# Side-chain swaps in a nanobody designed against FlgA

The target was FlgA, the flagellar basal body P-ring formation chaperone of *Brevundimonas* sp.

Target sequence: GMSARRALRAGQAISLRDLTTPVVIARNDMVEVLYQDNGIELTITGRAQRQAAVGEVVQVMNLQSNRTIEAVAVAPGRALAGPAALAMRTP

Starting nanobody, numbered sequentially rather than by an antibody scheme: QVQLQESGGGLVQAGGSLRLSCAASGSISGILMMGWYRQAPGKLRELVAAILLYNKLYYADSVKGRFTISRDNAKNTVYLQMNSLKAEDTAVYYCNAIYDSDEGILSYWGQGTQVTVSS

Backbone model:
Amino acid sequence: GMSARRALRAGQAISLRDLTTPVVIARNDMVEVLYQDNGIELTITGRAQRQAAVGEVVQVMNLQSNRTIEAVAVAPGRALAGPAALAMRTP
Amino acid sequence: QVQLQESGGGLVQAGGSLRLSCAASGSISGILMMGWYRQAPGKLRELVAAILLYNKLYYADSVKGRFTISRDNAKNTVYLQMNSLKAEDTAVYYCNAIYDSDEGILSYWGQGTQVTVSS
Repeated sequence: GMSARRALRAGQAISLRDLTTPVVIARNDMVEVLYQDNGIELTITGRAQRQAAVGEVVQVMNLQSNRTIEAVAVAPGRALAGPAALAMRTP
Repeated sequence: QVQLQESGGGLVQAGGSLRLSCAASGSISGILMMGWYRQAPGKLRELVAAILLYNKLYYADSVKGRFTISRDNAKNTVYLQMNSLKAEDTAVYYCNAIYDSDEGILSYWGQGTQVTVSS
């Protein structure tokens, strides 16, 4: 599911189905994750376990601990984690 | 660095409306998300509404249909239109921006604006 919709925006009427959010994280990308929970903020870097478009959940593995965190993709190589971020995920 | 200034809070009767504004200044090209949180006395701060890249919008279930978040990119300002206000909406409302910098992801918070809904 990539950005085929970029070609459709030029000179055409826009429908919600034509506005696919672009994939910004590829499987195995190194991703920086900002974790936010009730005043606690910290960052980790890890390896994405799947591709994700903005708003989609991606599992990010911390290579030192081998633990994964659920995060929501927000930009190329960037994701947010924590309860508020996960509430923003698209189904 | 980014500075956030909230405005528009105040006292309003139940059923009324308020419009909150959050103006961002500084380098704005790296903003990934802007959103509104609220915190009532004795409660944890909760996310109310947010705008992510590509106009992805989020609303908490408690405010869907009553609150609308919008962004004016020319003014680097995010608005929260709050309609049909209820006593339960009484809280300090905080603007939050998530910013992508050369040093990584950063988070900025405003100082907050009080919204009080009276019956």

All structures and binding effects described here were inferred by computation, and none was observed experimentally.

## Contacts around the target's Met88, Arg78 and Gln36

The first design combined Met33Arg in CDR1, Tyr54His and Tyr58Phe in CDR2, and Asp100Ser in CDR3. In the starting nanobody, which served as the template, Met33 lay against the target's Met88, Tyr54 against its Thr21, Pro22 and Val54, and Tyr58 against its Ala87 and Met88. Asp100 formed a salt bridge with its Arg78. The predicted effect was negative, and the template was kept. Arg33 added a hydrogen bond to the target's Gln36 and Phe58 preserved the old packing, but His54 only grazed Pro22, and Ser100 replaced the salt bridge with a hydrogen bond. Reduced packing or the missing charge may have been responsible, although no swap was isolated.

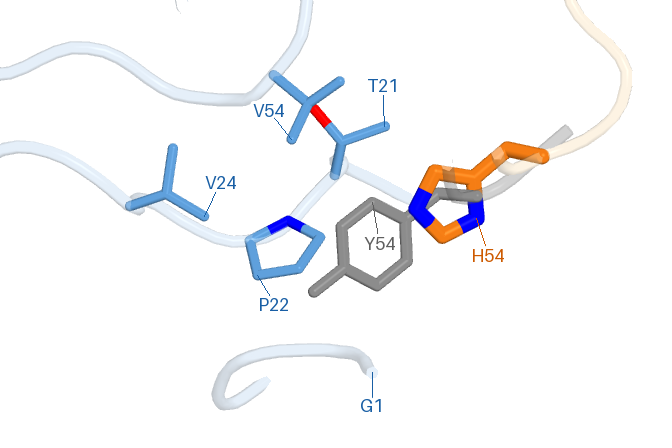
Tyr54His near the target's Thr21, Pro22 and Val54, with the old side chain gray, the new one orange and target residues blue. Only one of the repeated predictions is pictured each time, with dashes for its possible hydrogen bonds; a bond that most other predictions lack is treated as absent in the text.

Asn96Ser shortened a CDR3 residue that just reached the target's Gln36. The design ranked about level with the template and was set aside. Ser96 had no stable partner, suggesting that the marginal contact had contributed little.

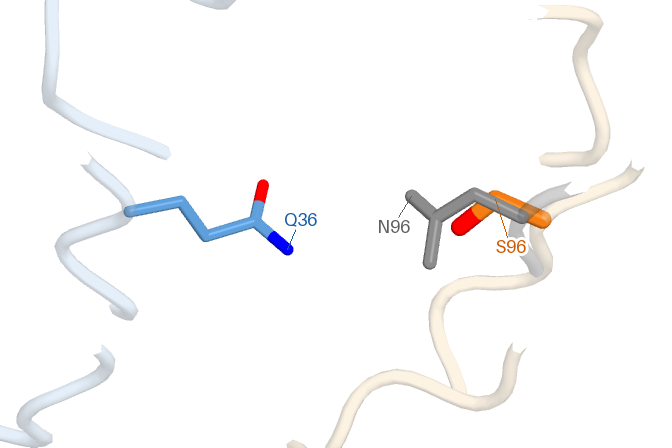
Asn96Ser beside the target's Gln36.

Tyr58Glu put an acid in place of the ring lying on the target's Ala87 and Met88. By the model, this design was less likely to bind, and it was dropped. It could not be placed reliably on the target, perhaps because a carboxylate is a poor partner for a nonpolar helical surface.

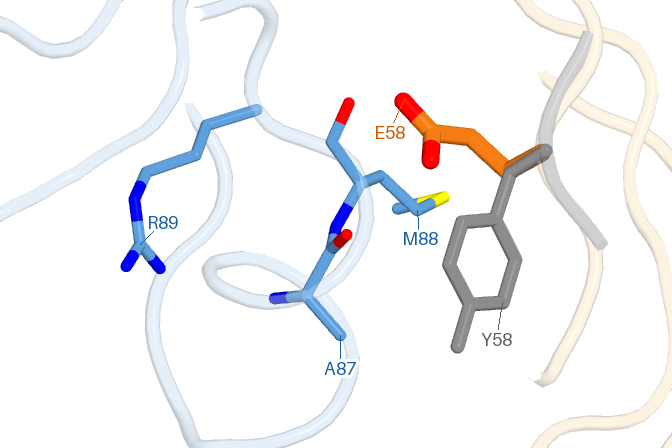
Tyr58Glu, overlaid on the earlier pose, near the target's Ala87, Met88 and Arg89.

Two CDR3 swaps followed, Ile105Arg and Ser107Ala. Ile105 rested on the target's Glu32, Leu34 and Arg78, with a backbone hydrogen bond to Glu32, while Ser107 hydrogen-bonded to the target's Gln36 and Glu41. Predicted affinity decreased sharply, and both swaps were discarded. No dependable pose emerged. Arginine might have been repelled by Arg78, and alanine lacks the bonding hydroxyl, so either could have contributed.

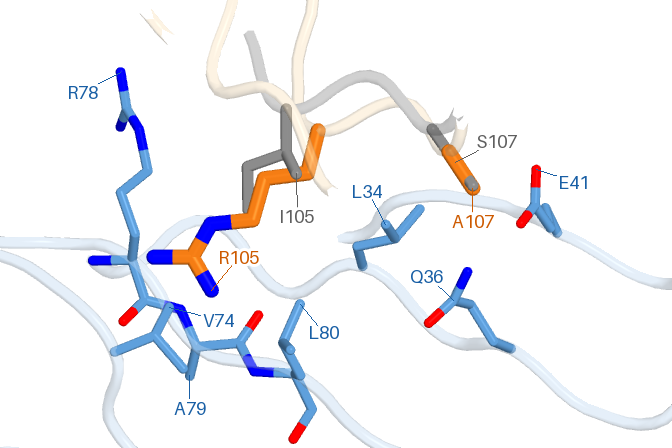
Ile105Arg and Ser107Ala, overlaid on the earlier pose, near the target's Leu34, Gln36, Glu41 and Arg78.

Tyr58Ala and Asp100Gly removed the ring on the target's Ala87 and Met88 together with the acid paired to its Arg78. The design ranked lower, leaving the template unchanged. The nanobody bound differently in the model, with Ala58 lacking a steady contact and Gly100 brushing the target's Arg67 and Ile69. The original side chains may together have helped fix its orientation.

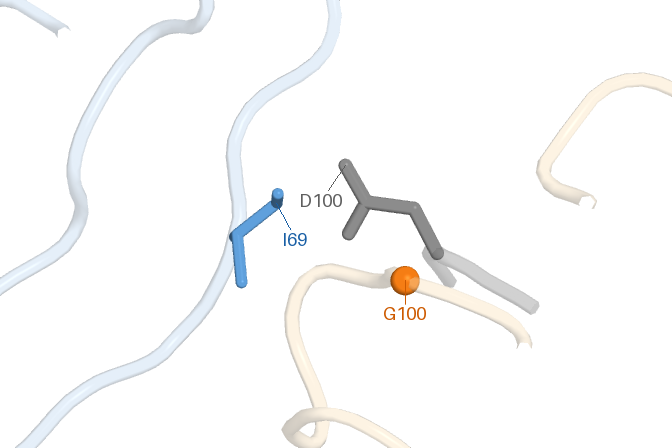
Asp100Gly near the target's Ile69, with the old binder overlaid on the new pose.

## The CDR3 strand contacts and neighboring loops

Ile105Gln introduced an amide where isoleucine had met the target's Glu32, Leu34 and Arg78. Predicted affinity increased, and this design became the template. Gln105 retained the packing and the backbone bond, and added hydrogen bonds to the target's Glu32 side chain and to the backbone of Glu32 and Ala79. A long, neutral side chain apparently could use polar groups that isoleucine left unpaired.

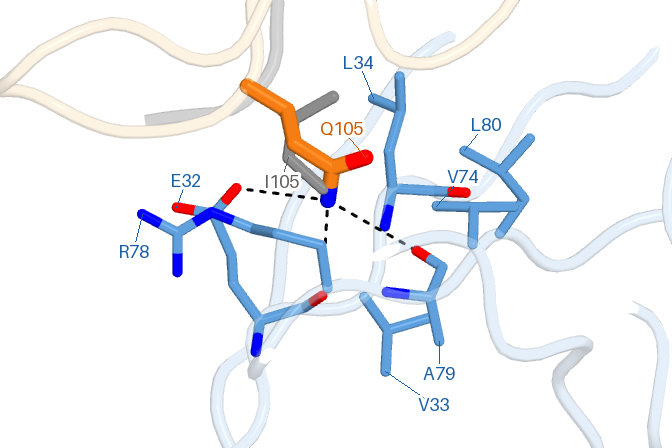
Ile105Gln among the target's Glu32, Leu34, Arg78 and Ala79.

The next design carried Met33Ile, Lys56Arg, Gly104Ser and Gln105Phe. Met33 had contacted the target's Met88, and Lys56 in CDR2 had touched its Val54 and hydrogen-bonded to its Thr90. Gly104 had skimmed its Glu32 and Arg78, beside the hydrogen bonds of Gln105. The combination was a better predicted binder and was carried forward whole. Ile33 now met the target's Val74, Arg56 stayed on Val54, and Ser104 had no consistent contact. Phe105 gave up the hydrogen bonds but spread across the target's Glu32, Val33, Leu34, Arg78, Ala79 and Leu80, while the nanobody's Leu52 gained contact with Met88. Broader burial by the ring was a plausible reason, though the credit could not be divided among the swaps.

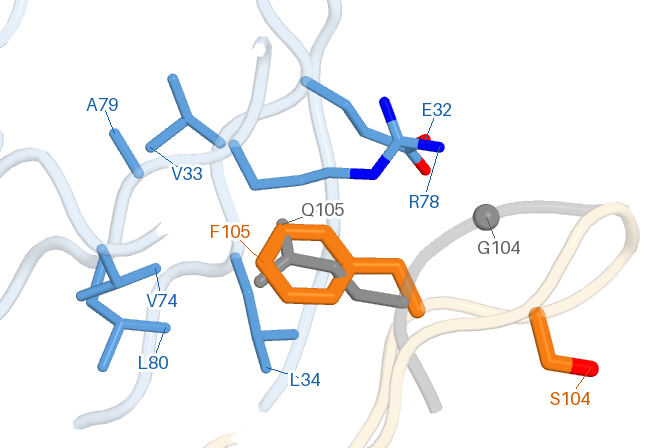
Gln105Phe and Gly104Ser near the target's Glu32, Leu34, Arg78 and Leu80.

Leu52Tyr enlarged the CDR2 residue that now rested on the target's Met88. The predicted effect was strongly negative, so leucine stayed. The model found no convincing arrangement of the complex, possibly because the ring was too bulky to fit beside the helix.

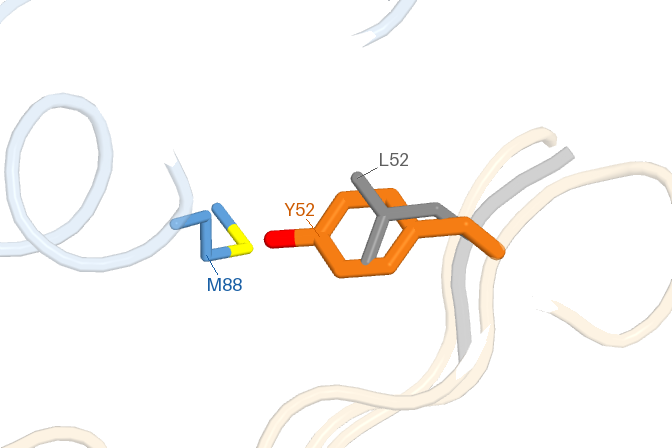
Leu52Tyr, overlaid on the earlier pose, beside the target's Met88.

Asn96Ser was then tried on the current template, where Asn96 still made only slight contact with the target's Gln36. This time the design ranked higher and was adopted. Ser96 again had no steady partner, so the contacts did not explain the gain.

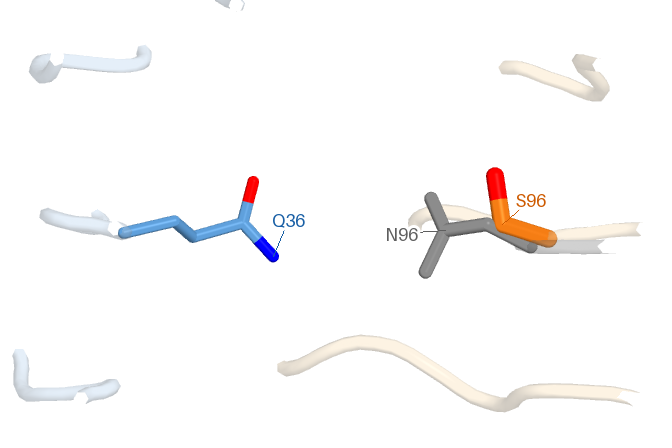
Asn96Ser in the newer template, beside the target's Gln36.

Leu53Thr in CDR2 was combined with Phe105Tyr, Leu106Ile and Ser107Phe in CDR3. Leu53 had lain on the target's Ala75, and Phe105 on the strand surface around its Leu34 and Arg78. Leu106 had grazed its Leu34 and Glu41, and Ser107 had bonded to its Gln36 and Glu41. The design was a much poorer predicted binder and was not retained. Its pose was unresolved. A large nonpolar ring in place of the Ser107 hydroxyl was one possible cause, but it was not tested alone.

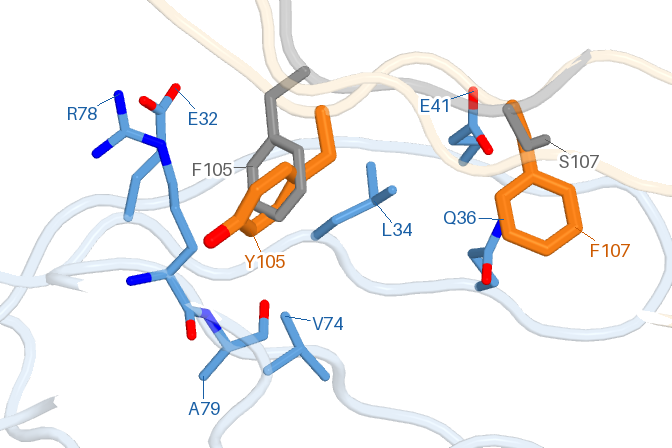
Phe105Tyr and Ser107Phe, overlaid on the earlier pose, near the target's Leu34, Gln36, Glu41 and Arg78.

## The helix at Ala87 and the strands beside it

Leu52Asn was paired with the reversion Ser96Asn. Leu52 had been lying against the target's Met88, and Ser96 had no regular contact. The model judged this design more likely to bind, and it became the template. Asn52 packed against the target's Ala87 and Met88 and hydrogen-bonded to the Ala87 backbone, while Asn96 again just reached Gln36. The nanobody's Ile33 shifted onto Met88, and its framework Tyr37 bonded to Gln36. An amide of roughly leucine's size seemed well suited to the helix backbone, although the reversion prevented firm attribution.

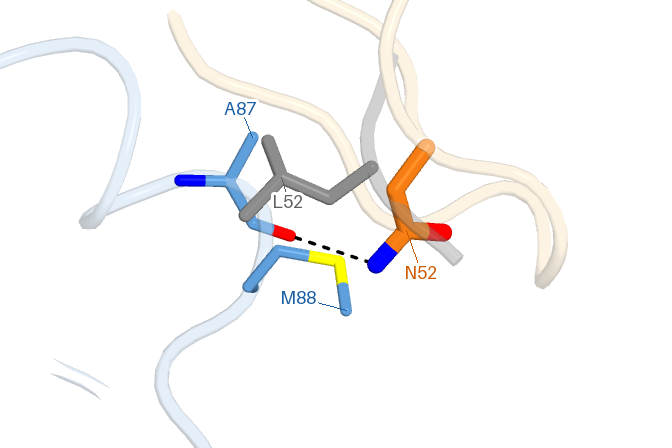
Leu52Asn beside the target's Ala87 and Met88, with the old binder overlaid on the new pose.

Phe105Tyr, now alone, added a hydroxyl to the ring covering the target's Glu32, Leu34, Val74, Arg78 and Ala79. Predicted affinity was essentially unchanged, and phenylalanine was kept. Tyr105 preserved the packing and bonded to the Ala79 backbone, a gain perhaps offset by the cost of taking the hydroxyl out of water. This tolerance suggested that tyrosine had not caused the decline when it appeared with Ser107Phe.

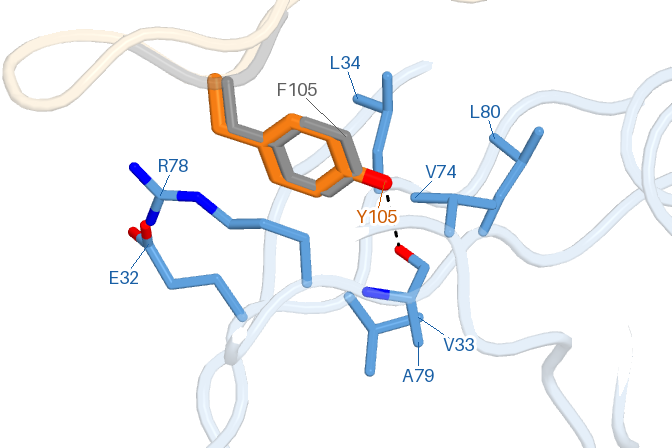
Phe105Tyr among the target's Glu32, Leu34, Val74, Arg78 and Ala79.

Ile33Val, Arg56Tyr, Phe105Leu and Ser107His were made together. Ile33 had touched the target's Met88, Arg56 had bonded to its Arg89 backbone, Phe105 had covered the surface around its Leu34, and Ser107 had bonded to its Gln36 and Glu41. The design ranked far lower, and the template stood. With no trustworthy pose, the cause remained open: smaller side chains at 33 and 105 may have reduced packing, or rings at 56 and 107 may have disrupted hydrogen bonds.

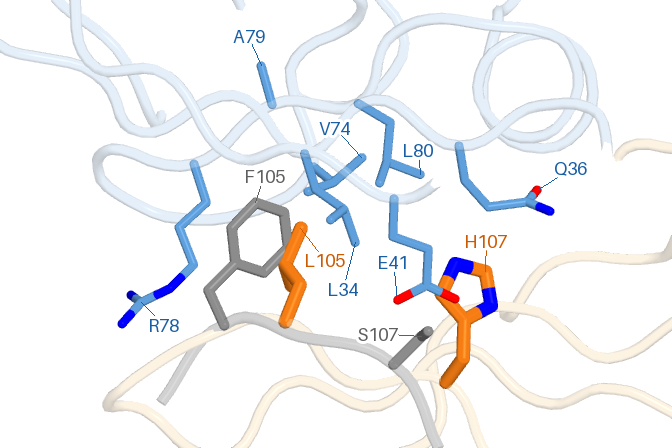
Phe105Leu and Ser107His near the target's Leu34, Gln36, Glu41 and Arg78.

Ser107Glu changed only the residue bonded to the target's Gln36 and Glu41. Predicted affinity decreased steeply, and the swap was rejected. Glu107 pressed against both residues and made a backbone bond to Glu41, but the serine's side-chain bonds were gone and two negative charges now lay close together. The nanobody's framework Trp109 also lost its hydrogen bond to Glu41. Repulsion and the missing hydroxyl probably both mattered.

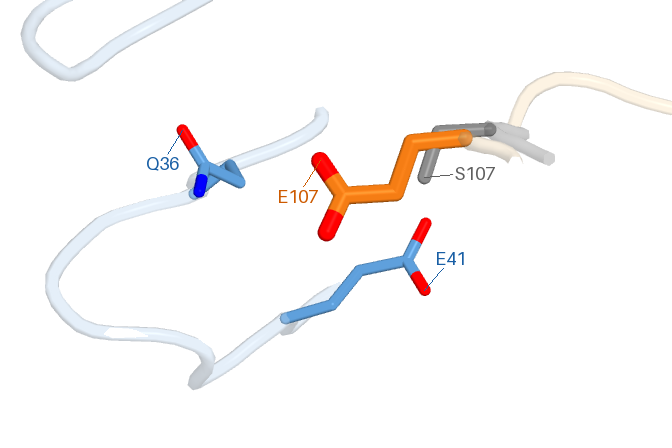
Ser107Glu beside the target's Gln36 and Glu41.

Ser104Asn altered a CDR3 residue at the fringe of the target's Arg78. The predicted effect was neutral, so serine remained. Asn104 touched Arg78 just as lightly, consistent with a peripheral position.

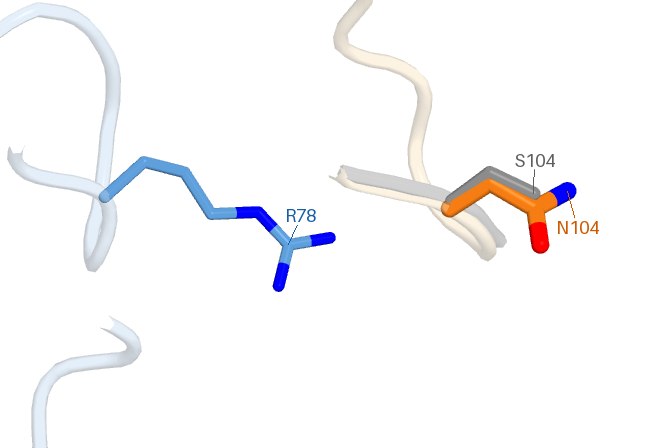
Ser104Asn beside the target's Arg78.

Asn52Pro replaced the amide that bonded to the target's Ala87 backbone and lay against its Ala87 and Met88. By the model, the design was much less likely to bind, and it was not adopted. Pro52 kept the packing but could not donate a hydrogen bond. The nanobody's Asn55 gained contact with Met88, while its Leu53 left that residue and its Arg56 lost the bond to the target's Arg89. Since leucine had been tolerated without bonding, proline probably also distorted CDR2.

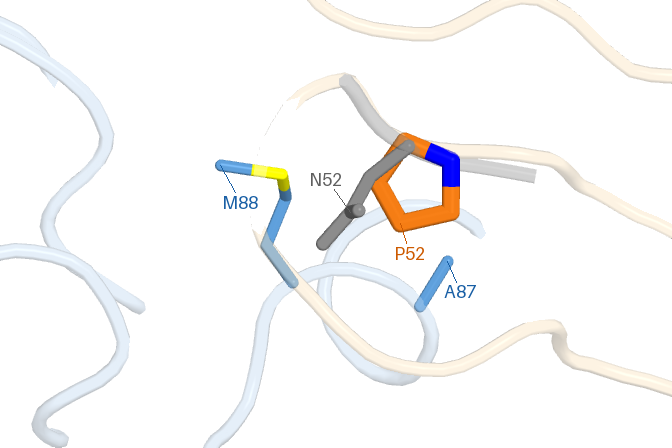
Asn52Pro beside the target's Ala87 and Met88.

## The interface as a whole

The best design was the template produced by Leu52Asn and Ser96Asn. It differed from the starting nanobody by Met33Ile, Leu52Asn, Lys56Arg, Gly104Ser and Ile105Phe, ranked far higher, and had a confidently predicted interface.

Its sequence was: QVQLQESGGGLVQAGGSLRLSCAASGSISGILIMGWYRQAPGKLRELVAAINLYNRLYYADSVKGRFTISRDNAKNTVYLQMNSLKAEDTAVYYCNAIYDSDESFLSYWGQGTQVTVSS

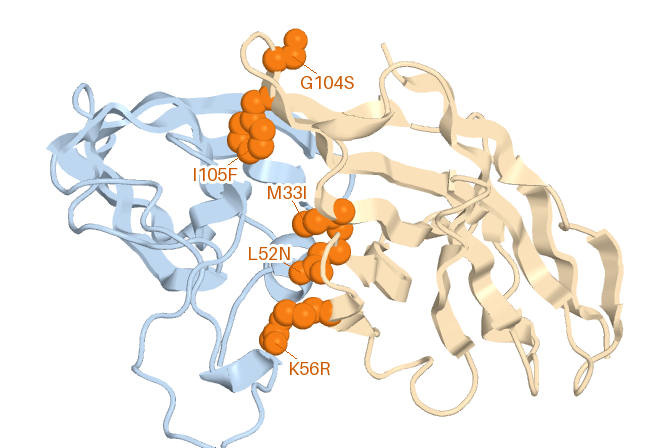
The final complex, with the target pale blue, the nanobody pale orange and side chains that differ from the start shown as orange spheres.

On the target's strands, the predictions favored a neutral side chain at nanobody position 105 able to cover Glu32, Leu34 and Arg78. Glutamine improved on isoleucine, and the best design used phenylalanine, with tyrosine about equal. They also favored the small hydroxyl of Ser107 facing the target's Gln36 and Glu41, supported by the nanobody's Tyr37 and Trp109. Every design that replaced this serine ranked far lower, though only glutamate was tested alone. Asp100 opposite the target's Arg78 appeared worth keeping, but was only ever changed alongside other residues.

Along the target's helix, the predictions favored a compact hydrogen-bond donor at nanobody position 52 for the Ala87 backbone, with Ile33, Leu53 and the ring of Tyr58 providing packing around Ala87 and Met88. Positions 96 and 104 showed no consistent preference. The clearest choices to avoid, by the model, were an acid at 58 or 107 and tyrosine or proline at 52.